The target is a bacterial ferredoxin: MIVHYGYLDASGEYFITVDDSKCSVCEEKGCIKACPKSILVERENDYGEKVMVVKDEIRKMLKYVCSECKPSVNRLPLPCVTACPYDAITHSW

The starting binder is a nanobody, numbered sequentially along its chain: QVQLVESGGGSVQAGGSLRLSCAASGNTSSIHNYGWFRQAPGKEREGVAALLLYVDIAYYADSVKGRFTVSLDNAKNTVYLQMNSLKPEDTALYYCAASNSLYGSYYRNPEKYDYWGQGTQVTVSA

Modelled complex:
């Protein structure tokens, strides 16, 4: 199951996307530790699988919270994405 | 421009321990991931452990989780694989690998590693 966390507004689309089928096979979930803003947590989805999700209170603030990892110049690969060996995480921006 | 040299292999009885070392030299500041792979006779090379330096995360294959530990000594540019509770199934030629890429999916994918050591043999007798 593909789950999108975030929002759309006049300036763009701001979603972090998790593929639960890839994410659920990971016990370590290094992405949680890798996020410098600590916005990721482990939760059970509706199928009882332990997956990474974005904290509820942060979902409408992703453009601003993730801005440290997304400078306009010399942008490096995202810590949360690079920490995932299963390619379960993508960002819309 | 990076050389990797493994050491510490040998023979041990089941239940024993070995510590493998992988000394890196050359342009080591460009390395972002280290990996340990192994290949038993007649089998494909498989990923054992990875150390993702950019995010300071270690990953392990299910078959070795809880028994093996990967670590780095930055001062010596040396990666270690501590192997405890060894089983005959762990018998293999063990390779150290390194990658310049920041992306962490590389412990499962030997084609993504840029540098390889010569291998060190580990033999575990019943």
């Amino acid at each position: 199951m593909i789950v999108h966390y975030g929002y759309l507004d006049a300036s763009g689309e701001y979603f972090i996307t998790v593929d639960d089928s890839k994410c659920s096979v990971c016990e370590e979930k290094g992405c949680i530790k890798a996020c410098p803003k600590s916005i990721l947590v482990e939760r059970e989805n509706d199928y009882g699988e332990k997956v990474m999700v974005v904290k509820d209170e942060i979902r409408k603030m992703l453009k601003y919270v993730c801005s440290e990892c997304k400078p306009s110049v010399n942008r490096l690969p995202l810590p949360c994405v690079t920490a995932c060996p299963y390619d379960a995480i993508t960002h819309s921006w | 421009q990076v050389q990797l040299v493994e050491s510490g292999g040998g023979s041990v009885q089941a239940g024993g321990s070995l510590r493998l070392s992988c000394a890196a030299s050359g342009n080591t500041s460009s390395i972002h991931n280290y990996g340990w792979f192994r290949q038993a006779p007649g089998k494909e090379r498989e990923g054992v452990a990875a150390l993702l330096l950019y995010v300071d995360i270690a990953y392990y294959a299910d078959s070795v989780k809880g028994r093996f530990t990967v670590s780095l000594d930055n001062a010596k540019n040396t990666v270690y694989l501590q192997m405890n509770s060894l089983k005959p199934e762990d018998t293999a030629l063990y390779y150290c690998a390194a990658s310049n890429s920041l992306y962490g999916s590389y412990y499962r994918n030997p084609e993504k590693y840029d540098y390889w050591g010569q291998g060190t043999q580990v033999t575990v007798s019943a």

All structures and binding effects described here are predicted by computation, not measured in a laboratory.

Q: The binder's Tyr59, in CDR2, touches the target's Glu28, Ala83 and Pro85 and hydrogen-bonds to the backbones of Gly30 and Ala83. What does phenylalanine in place of Tyr59 do?

A: Predicted affinity is higher, and this becomes the baseline. Phe59 rests against target Glu28 and Gly30 without those hydrogen bonds, the pose shifts, and binder Tyr106 reaches Glu28. Losing the hydroxyl may let the nanobody settle more favorably.

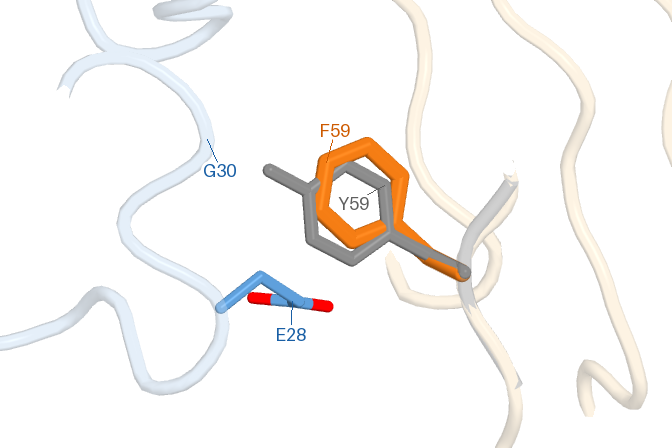
Phenylalanine (orange) in place of Tyr59 (gray) near target Glu28 and Gly30 (blue), with the old binder overlaid on the new pose. The close-ups each come from a single predicted structure, whose polar contacts are dashed; the text counts only contacts that most of the models share.

Q: Binder Ile57 lies against target Lys33 and Ala34, and Leu102, in CDR3, against target Pro77. What about leucine in place of Ile57 and tyrosine in place of Leu102?

A: The pair is predicted to strengthen binding and is kept. Both positions retain their partners, while binder Tyr54, Tyr106 and Tyr107 gain contacts with target Leu76, Ala83 and Glu28, respectively. Aromatic rings often suit proline, but either substitution could be responsible.

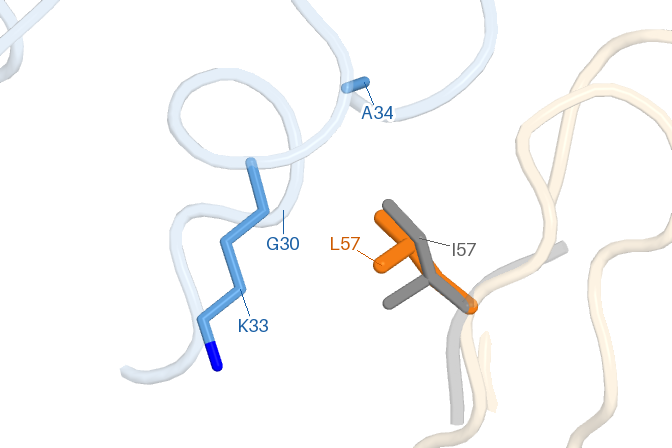
Leucine in place of Ile57, near target Gly30, Lys33 and Ala34.

Q: Binder Tyr106 now touches target Glu28, Ala83 and Pro85 and bonds to the Gly30 and Ala83 backbones. Binder Tyr107 hydrogen-bonds to Glu28, while Thr28, in CDR1, has no stable partner. What follows from isoleucine in place of Thr28, leucine in place of Tyr106 and phenylalanine in place of Tyr107?

A: Together they are expected to help, and they join the baseline. None of the new residues holds a lasting contact, and binder Leu57 moves to target Gly30 and Ala83. The contacts do not explain the gain.

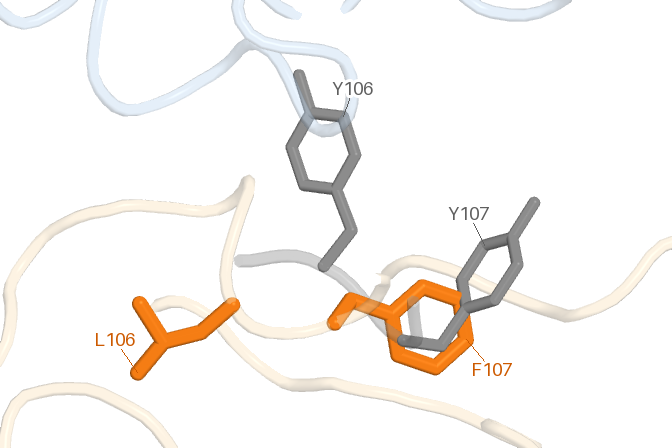
Leucine and phenylalanine in place of Tyr106 and Tyr107, with the old binder overlaid on the new pose and no target residue close enough to draw.

Q: Binder Tyr103 nestles against target Pro77, Val81 and Thr82, and binder Ser105 hydrogen-bonds to target Asp87. How does arginine in place of each fare?

A: Predicted affinity is far lower, and the baseline stays. No reliable pose emerges. A charge may suit Tyr103's largely nonpolar patch poorly, though the two effects cannot be separated.

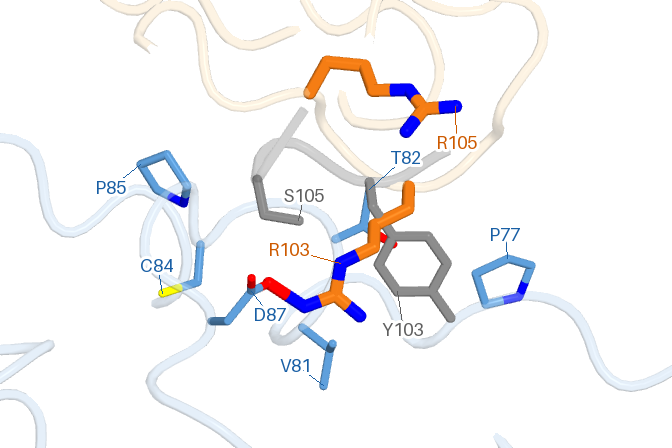
Arginines in place of Tyr103 and Ser105, near target Pro77, Val81, Thr82 and Asp87.

Q: Binder Gly104 bonds backbone to backbone with target Thr82, beside Tyr103's patch. What of asparagine in place of Tyr103 and phenylalanine in place of Gly104?

A: This is predicted to be very damaging and is dropped. The binder cannot be placed with confidence. Lost packing at 103 or crowding at 104 could be the cause.

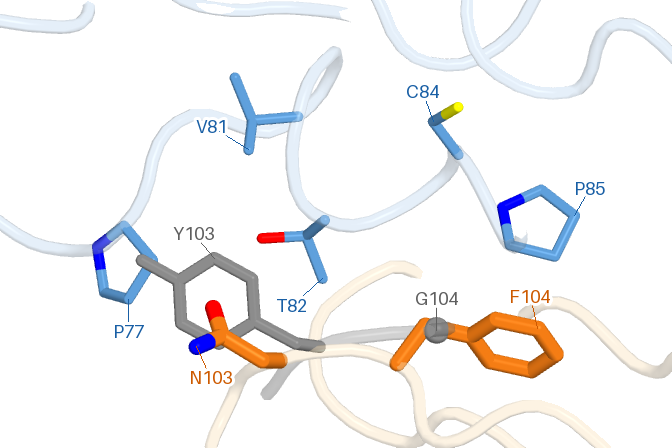
Asparagine and phenylalanine in place of Tyr103 and Gly104, near target Pro77, Val81 and Thr82.

Q: Binder Tyr54 touches target Leu76, Pro77, Pro79 and Thr82 and hydrogen-bonds to Pro77's backbone. What happens with arginine in place of Tyr54?

A: Predicted affinity is about the same, so tyrosine stays. Arg54 keeps the Leu76 contact and the backbone bond, and binder Tyr102 picks up target Leu76 and Thr82. A long hydrogen-bond donor seems sufficient here.

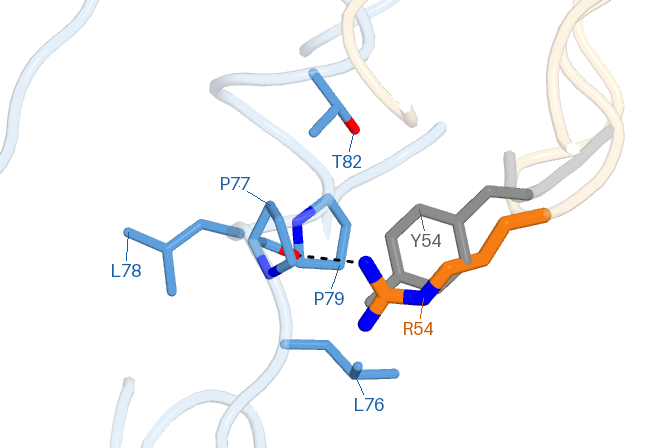
Arginine in place of Tyr54, near target Leu76, Pro77, Pro79 and Thr82.

Q: Binder Arg108 leans on target Tyr86, while binder Tyr103 covers target Pro77, Val81 and Thr82. What do isoleucine in place of Tyr103 and tyrosine in place of Arg108 bring?

A: They are expected to hurt badly and are discarded. The pose is uncertain. Hydrophobicity alone may not replace the ring at 103, although losing Arg108 could matter as much.

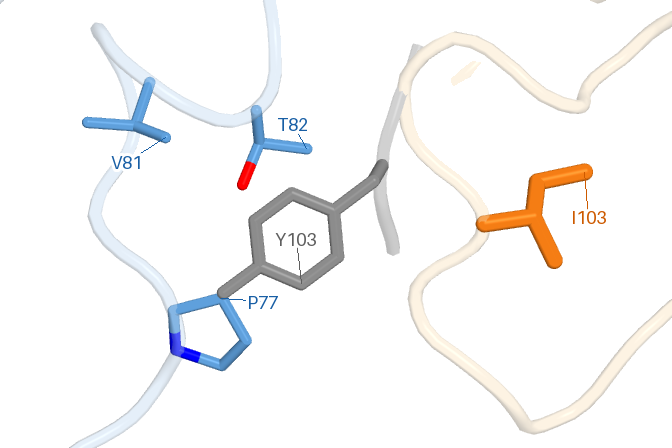
Isoleucine in place of Tyr103, near target Pro77, Val81 and Thr82.

Q: In the baseline, binder Phe59 sits against target Pro85. What does glutamine in place of Phe59 do?

A: It is predicted to weaken binding, and phenylalanine remains. Gln59 still touches Pro85, and binder Arg108 even gains a hydrogen bond to target Tyr86. A polar amide is probably a poorer partner for proline than a nonpolar ring.

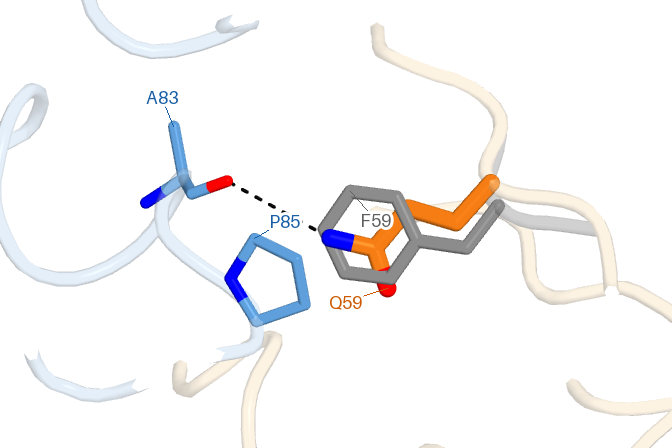
Glutamine in place of Phe59, near target Ala83 and Pro85.

Q: Binder Ala58 grazes target Glu28, binder Phe59 meets target Pro85, and binder Leu106 has no regular partner. How about threonine in place of Ala58, with tyrosine in place of both Phe59 and Leu106?

A: Predicted affinity is lower, and none is kept. Tyr59 touches target Glu28 and Pro85 and bonds to Ala83's backbone, while the other two make no stable contact. Binder Tyr103 loses target Pro77. The result fits the first trial's preference for phenylalanine without isolating it.

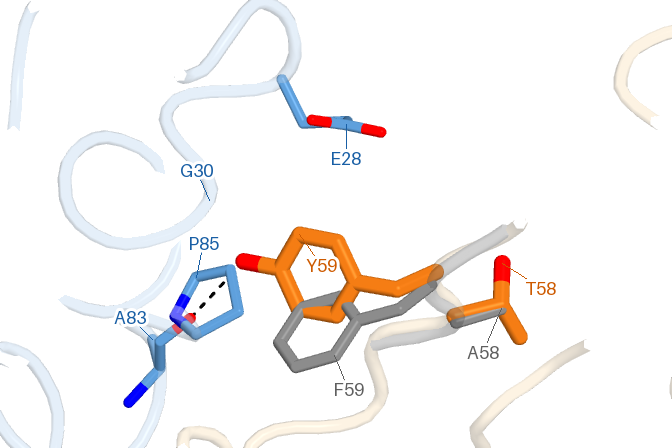
Tyrosine and threonine in place of Phe59 and Ala58, near target Glu28, Ala83 and Pro85.

Q: With binder Phe59 on target Pro85 and binder Ser105 bonded to target Asp87, what comes of leucine in place of Phe59 and aspartate in place of Ser105?

A: The pair is predicted to weaken binding greatly and is set aside. There is no trustworthy pose, but repulsion between Asp105 and target Asp87 is plausible, as is a cost for removing the ring.

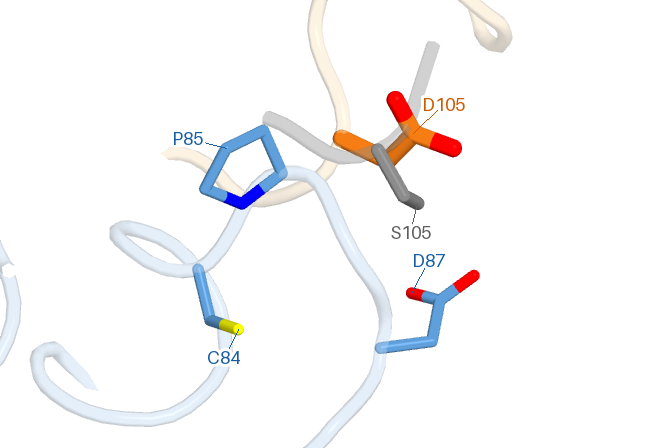
Aspartate in place of Ser105, near target Cys84, Pro85 and Asp87.

Q: Binder Tyr54 bonds to the target's Pro77 backbone, and binder Ser105 to its Asp87. What about tryptophan in place of each?

A: This is predicted to be tolerated, with no real gain, so the baseline holds. Trp54 touches target Leu76 and Thr82 and keeps the backbone bond, presumably through its ring NH. Trp105 lies against target Asp87 and bonds backbone to backbone with Cys84. Both sites appear to have room for bulk.

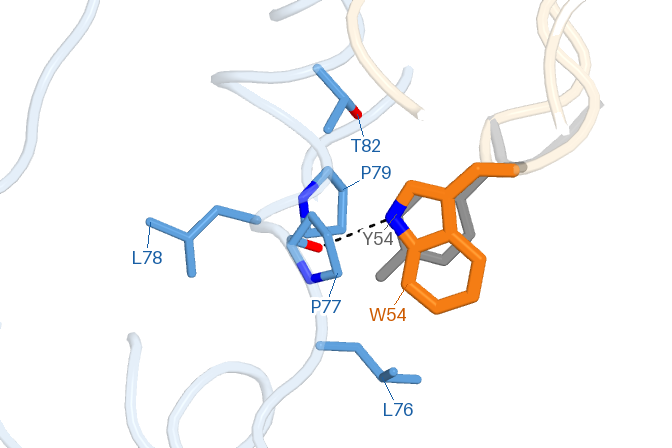
Tryptophan in place of Tyr54, near target Leu76, Pro77 and Thr82.

Q: Binder Gly104 holds target Thr82 through a backbone hydrogen bond. What does lysine in place of Gly104 do?

A: Predicted affinity is much lower, and glycine stays. No dependable pose is found. With only one substitution involved, a likely reading is that the backbones approach too closely to welcome a large side chain.

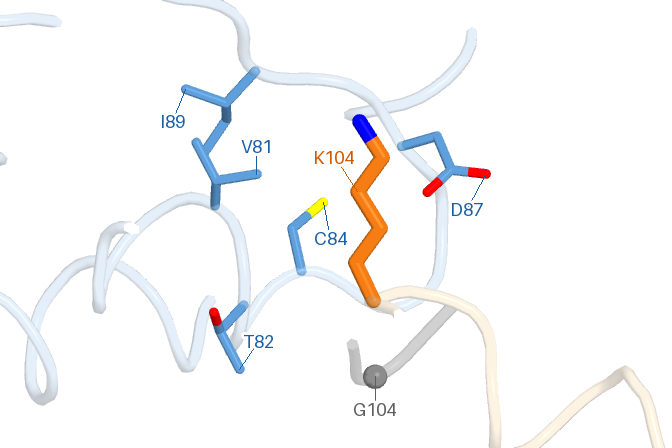
Lysine in place of Gly104, near target Val81, Thr82, Cys84 and Asp87.

Q: Binder Tyr54 spans target Leu76, Pro77, Pro79 and Thr82. How does valine in place of Tyr54 fare?

A: It is expected to hurt severely and is rejected. The binder's placement is unresolved. Unlike tyrosine, arginine and tryptophan, valine has a short side chain with no donor, so it probably cannot engage Pro77's backbone.

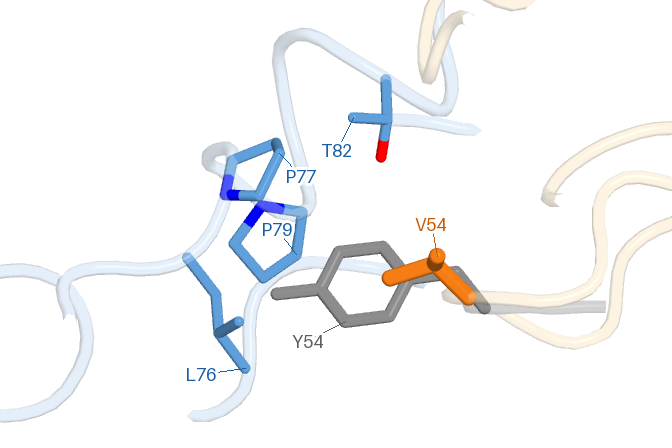
Valine in place of Tyr54, near target Leu76, Pro77, Pro79 and Thr82.

Q: Binder Leu52 brushes target Thr82 and Ala83, while binder Tyr54 and Gly104 both bond to the target's backbone. What follows from isoleucine in place of Leu52, phenylalanine in place of Tyr54 and proline in place of Gly104?

A: The set is predicted to be highly damaging and is dropped. No convincing pose results. Phenylalanine lacks the hydroxyl and proline the backbone NH, so both bonds may be lost, though each substitution's share is unknown.

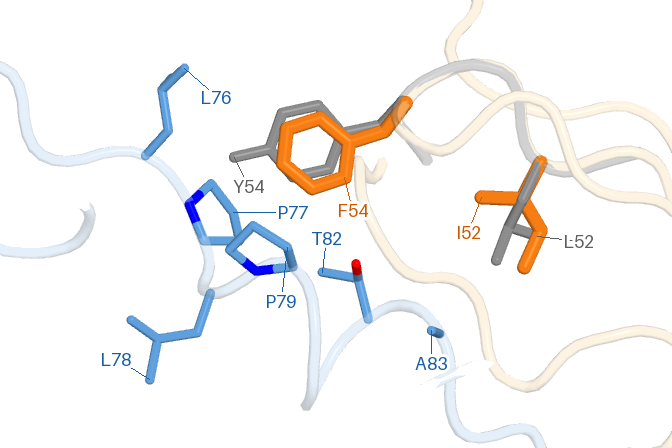
Phenylalanine and isoleucine in place of Tyr54 and Leu52, overlaid on the earlier pose near target Pro77, Thr82 and Ala83.

Q: Binder Gly104 pairs with target Thr82, and binder Arg108 rests on target Tyr86. What of leucine in place of Gly104 and threonine in place of Arg108?

A: They are predicted to weaken binding sharply, leaving the baseline unchanged. Leu104 keeps the backbone bond and adds contacts with target Ala83 and Pro85, but binder Val55 and Leu57 lose Ala83, and Thr108 only skims Pro85. Leucine may displace CDR2, and losing Tyr86 may add to the cost.

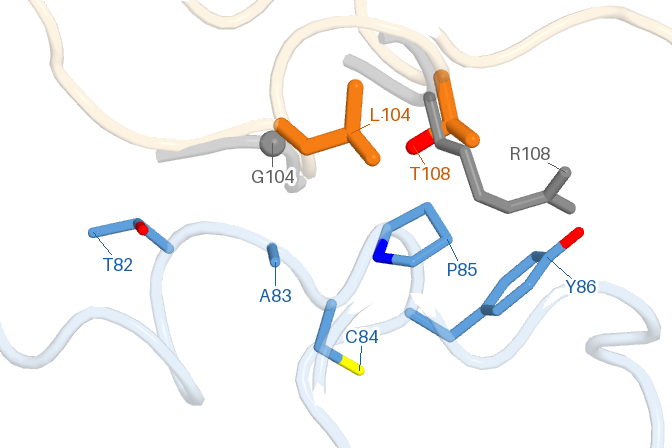
Leucine and threonine in place of Gly104 and Arg108, near target Thr82, Ala83, Pro85 and Tyr86.

Q: Binder Tyr102 and Arg108 touch target Pro77 and Tyr86, respectively. What happens with histidine in place of Tyr102 and phenylalanine in place of Arg108?

A: Predicted affinity is far lower, and neither is adopted. Without a reliable pose the cause is unclear. Histidine may cover Pro77 less well, or the arginine may be missed.

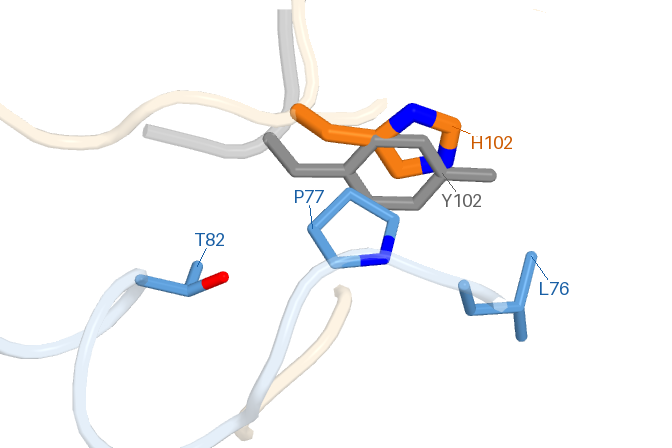
Histidine in place of Tyr102, near target Leu76, Pro77 and Thr82.

The best design is the baseline from the third trial, with predicted affinity far higher than at the start. It carries Ile28, Leu57, Phe59, Tyr102, Leu106 and Phe107: QVQLVESGGGSVQAGGSLRLSCAASGNISSIHNYGWFRQAPGKEREGVAALLLYVDLAFYADSVKGRFTVSLDNAKNTVYLQMNSLKPEDTALYYCAASNSYYGSLFRNPEKYDYWGQGTQVTVSA

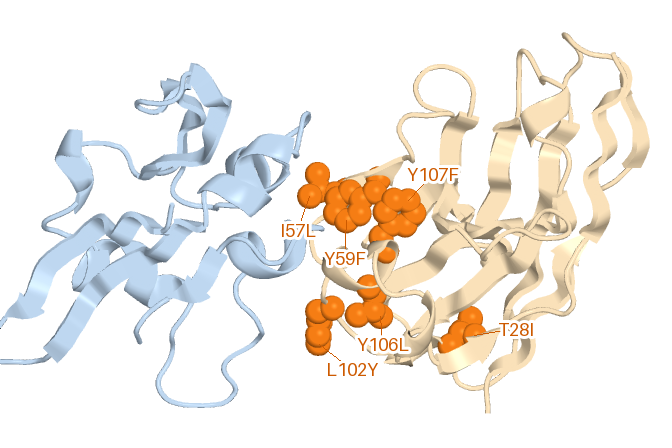
The final complex, with the target pale blue, the binder pale orange and the side chains that differ from the start as orange spheres.

The predictions favor a binder whose CDR2 and CDR3 cover the target's proline-rich stretch from Leu76 to Asp87 and hydrogen-bond to its backbone. In CDR2, they favor a long donor at 54 (tyrosine, tryptophan or arginine) over valine, and phenylalanine at 59 over tyrosine or glutamine. Binder Val55 and Leu57 add nonpolar packing around target Ala83, and framework Lys65 forms a salt bridge with target Glu27.

In CDR3, they favor glycine at 104, where every replacement tried accompanies a large predicted loss. On the less direct evidence of combined substitutions, they also favor keeping tyrosines at 102 and 103 against target Pro77 and arginine at 108 against target Tyr86. Binder position 105 appears to accept serine or tryptophan, while a charge of either sign there is best treated with caution.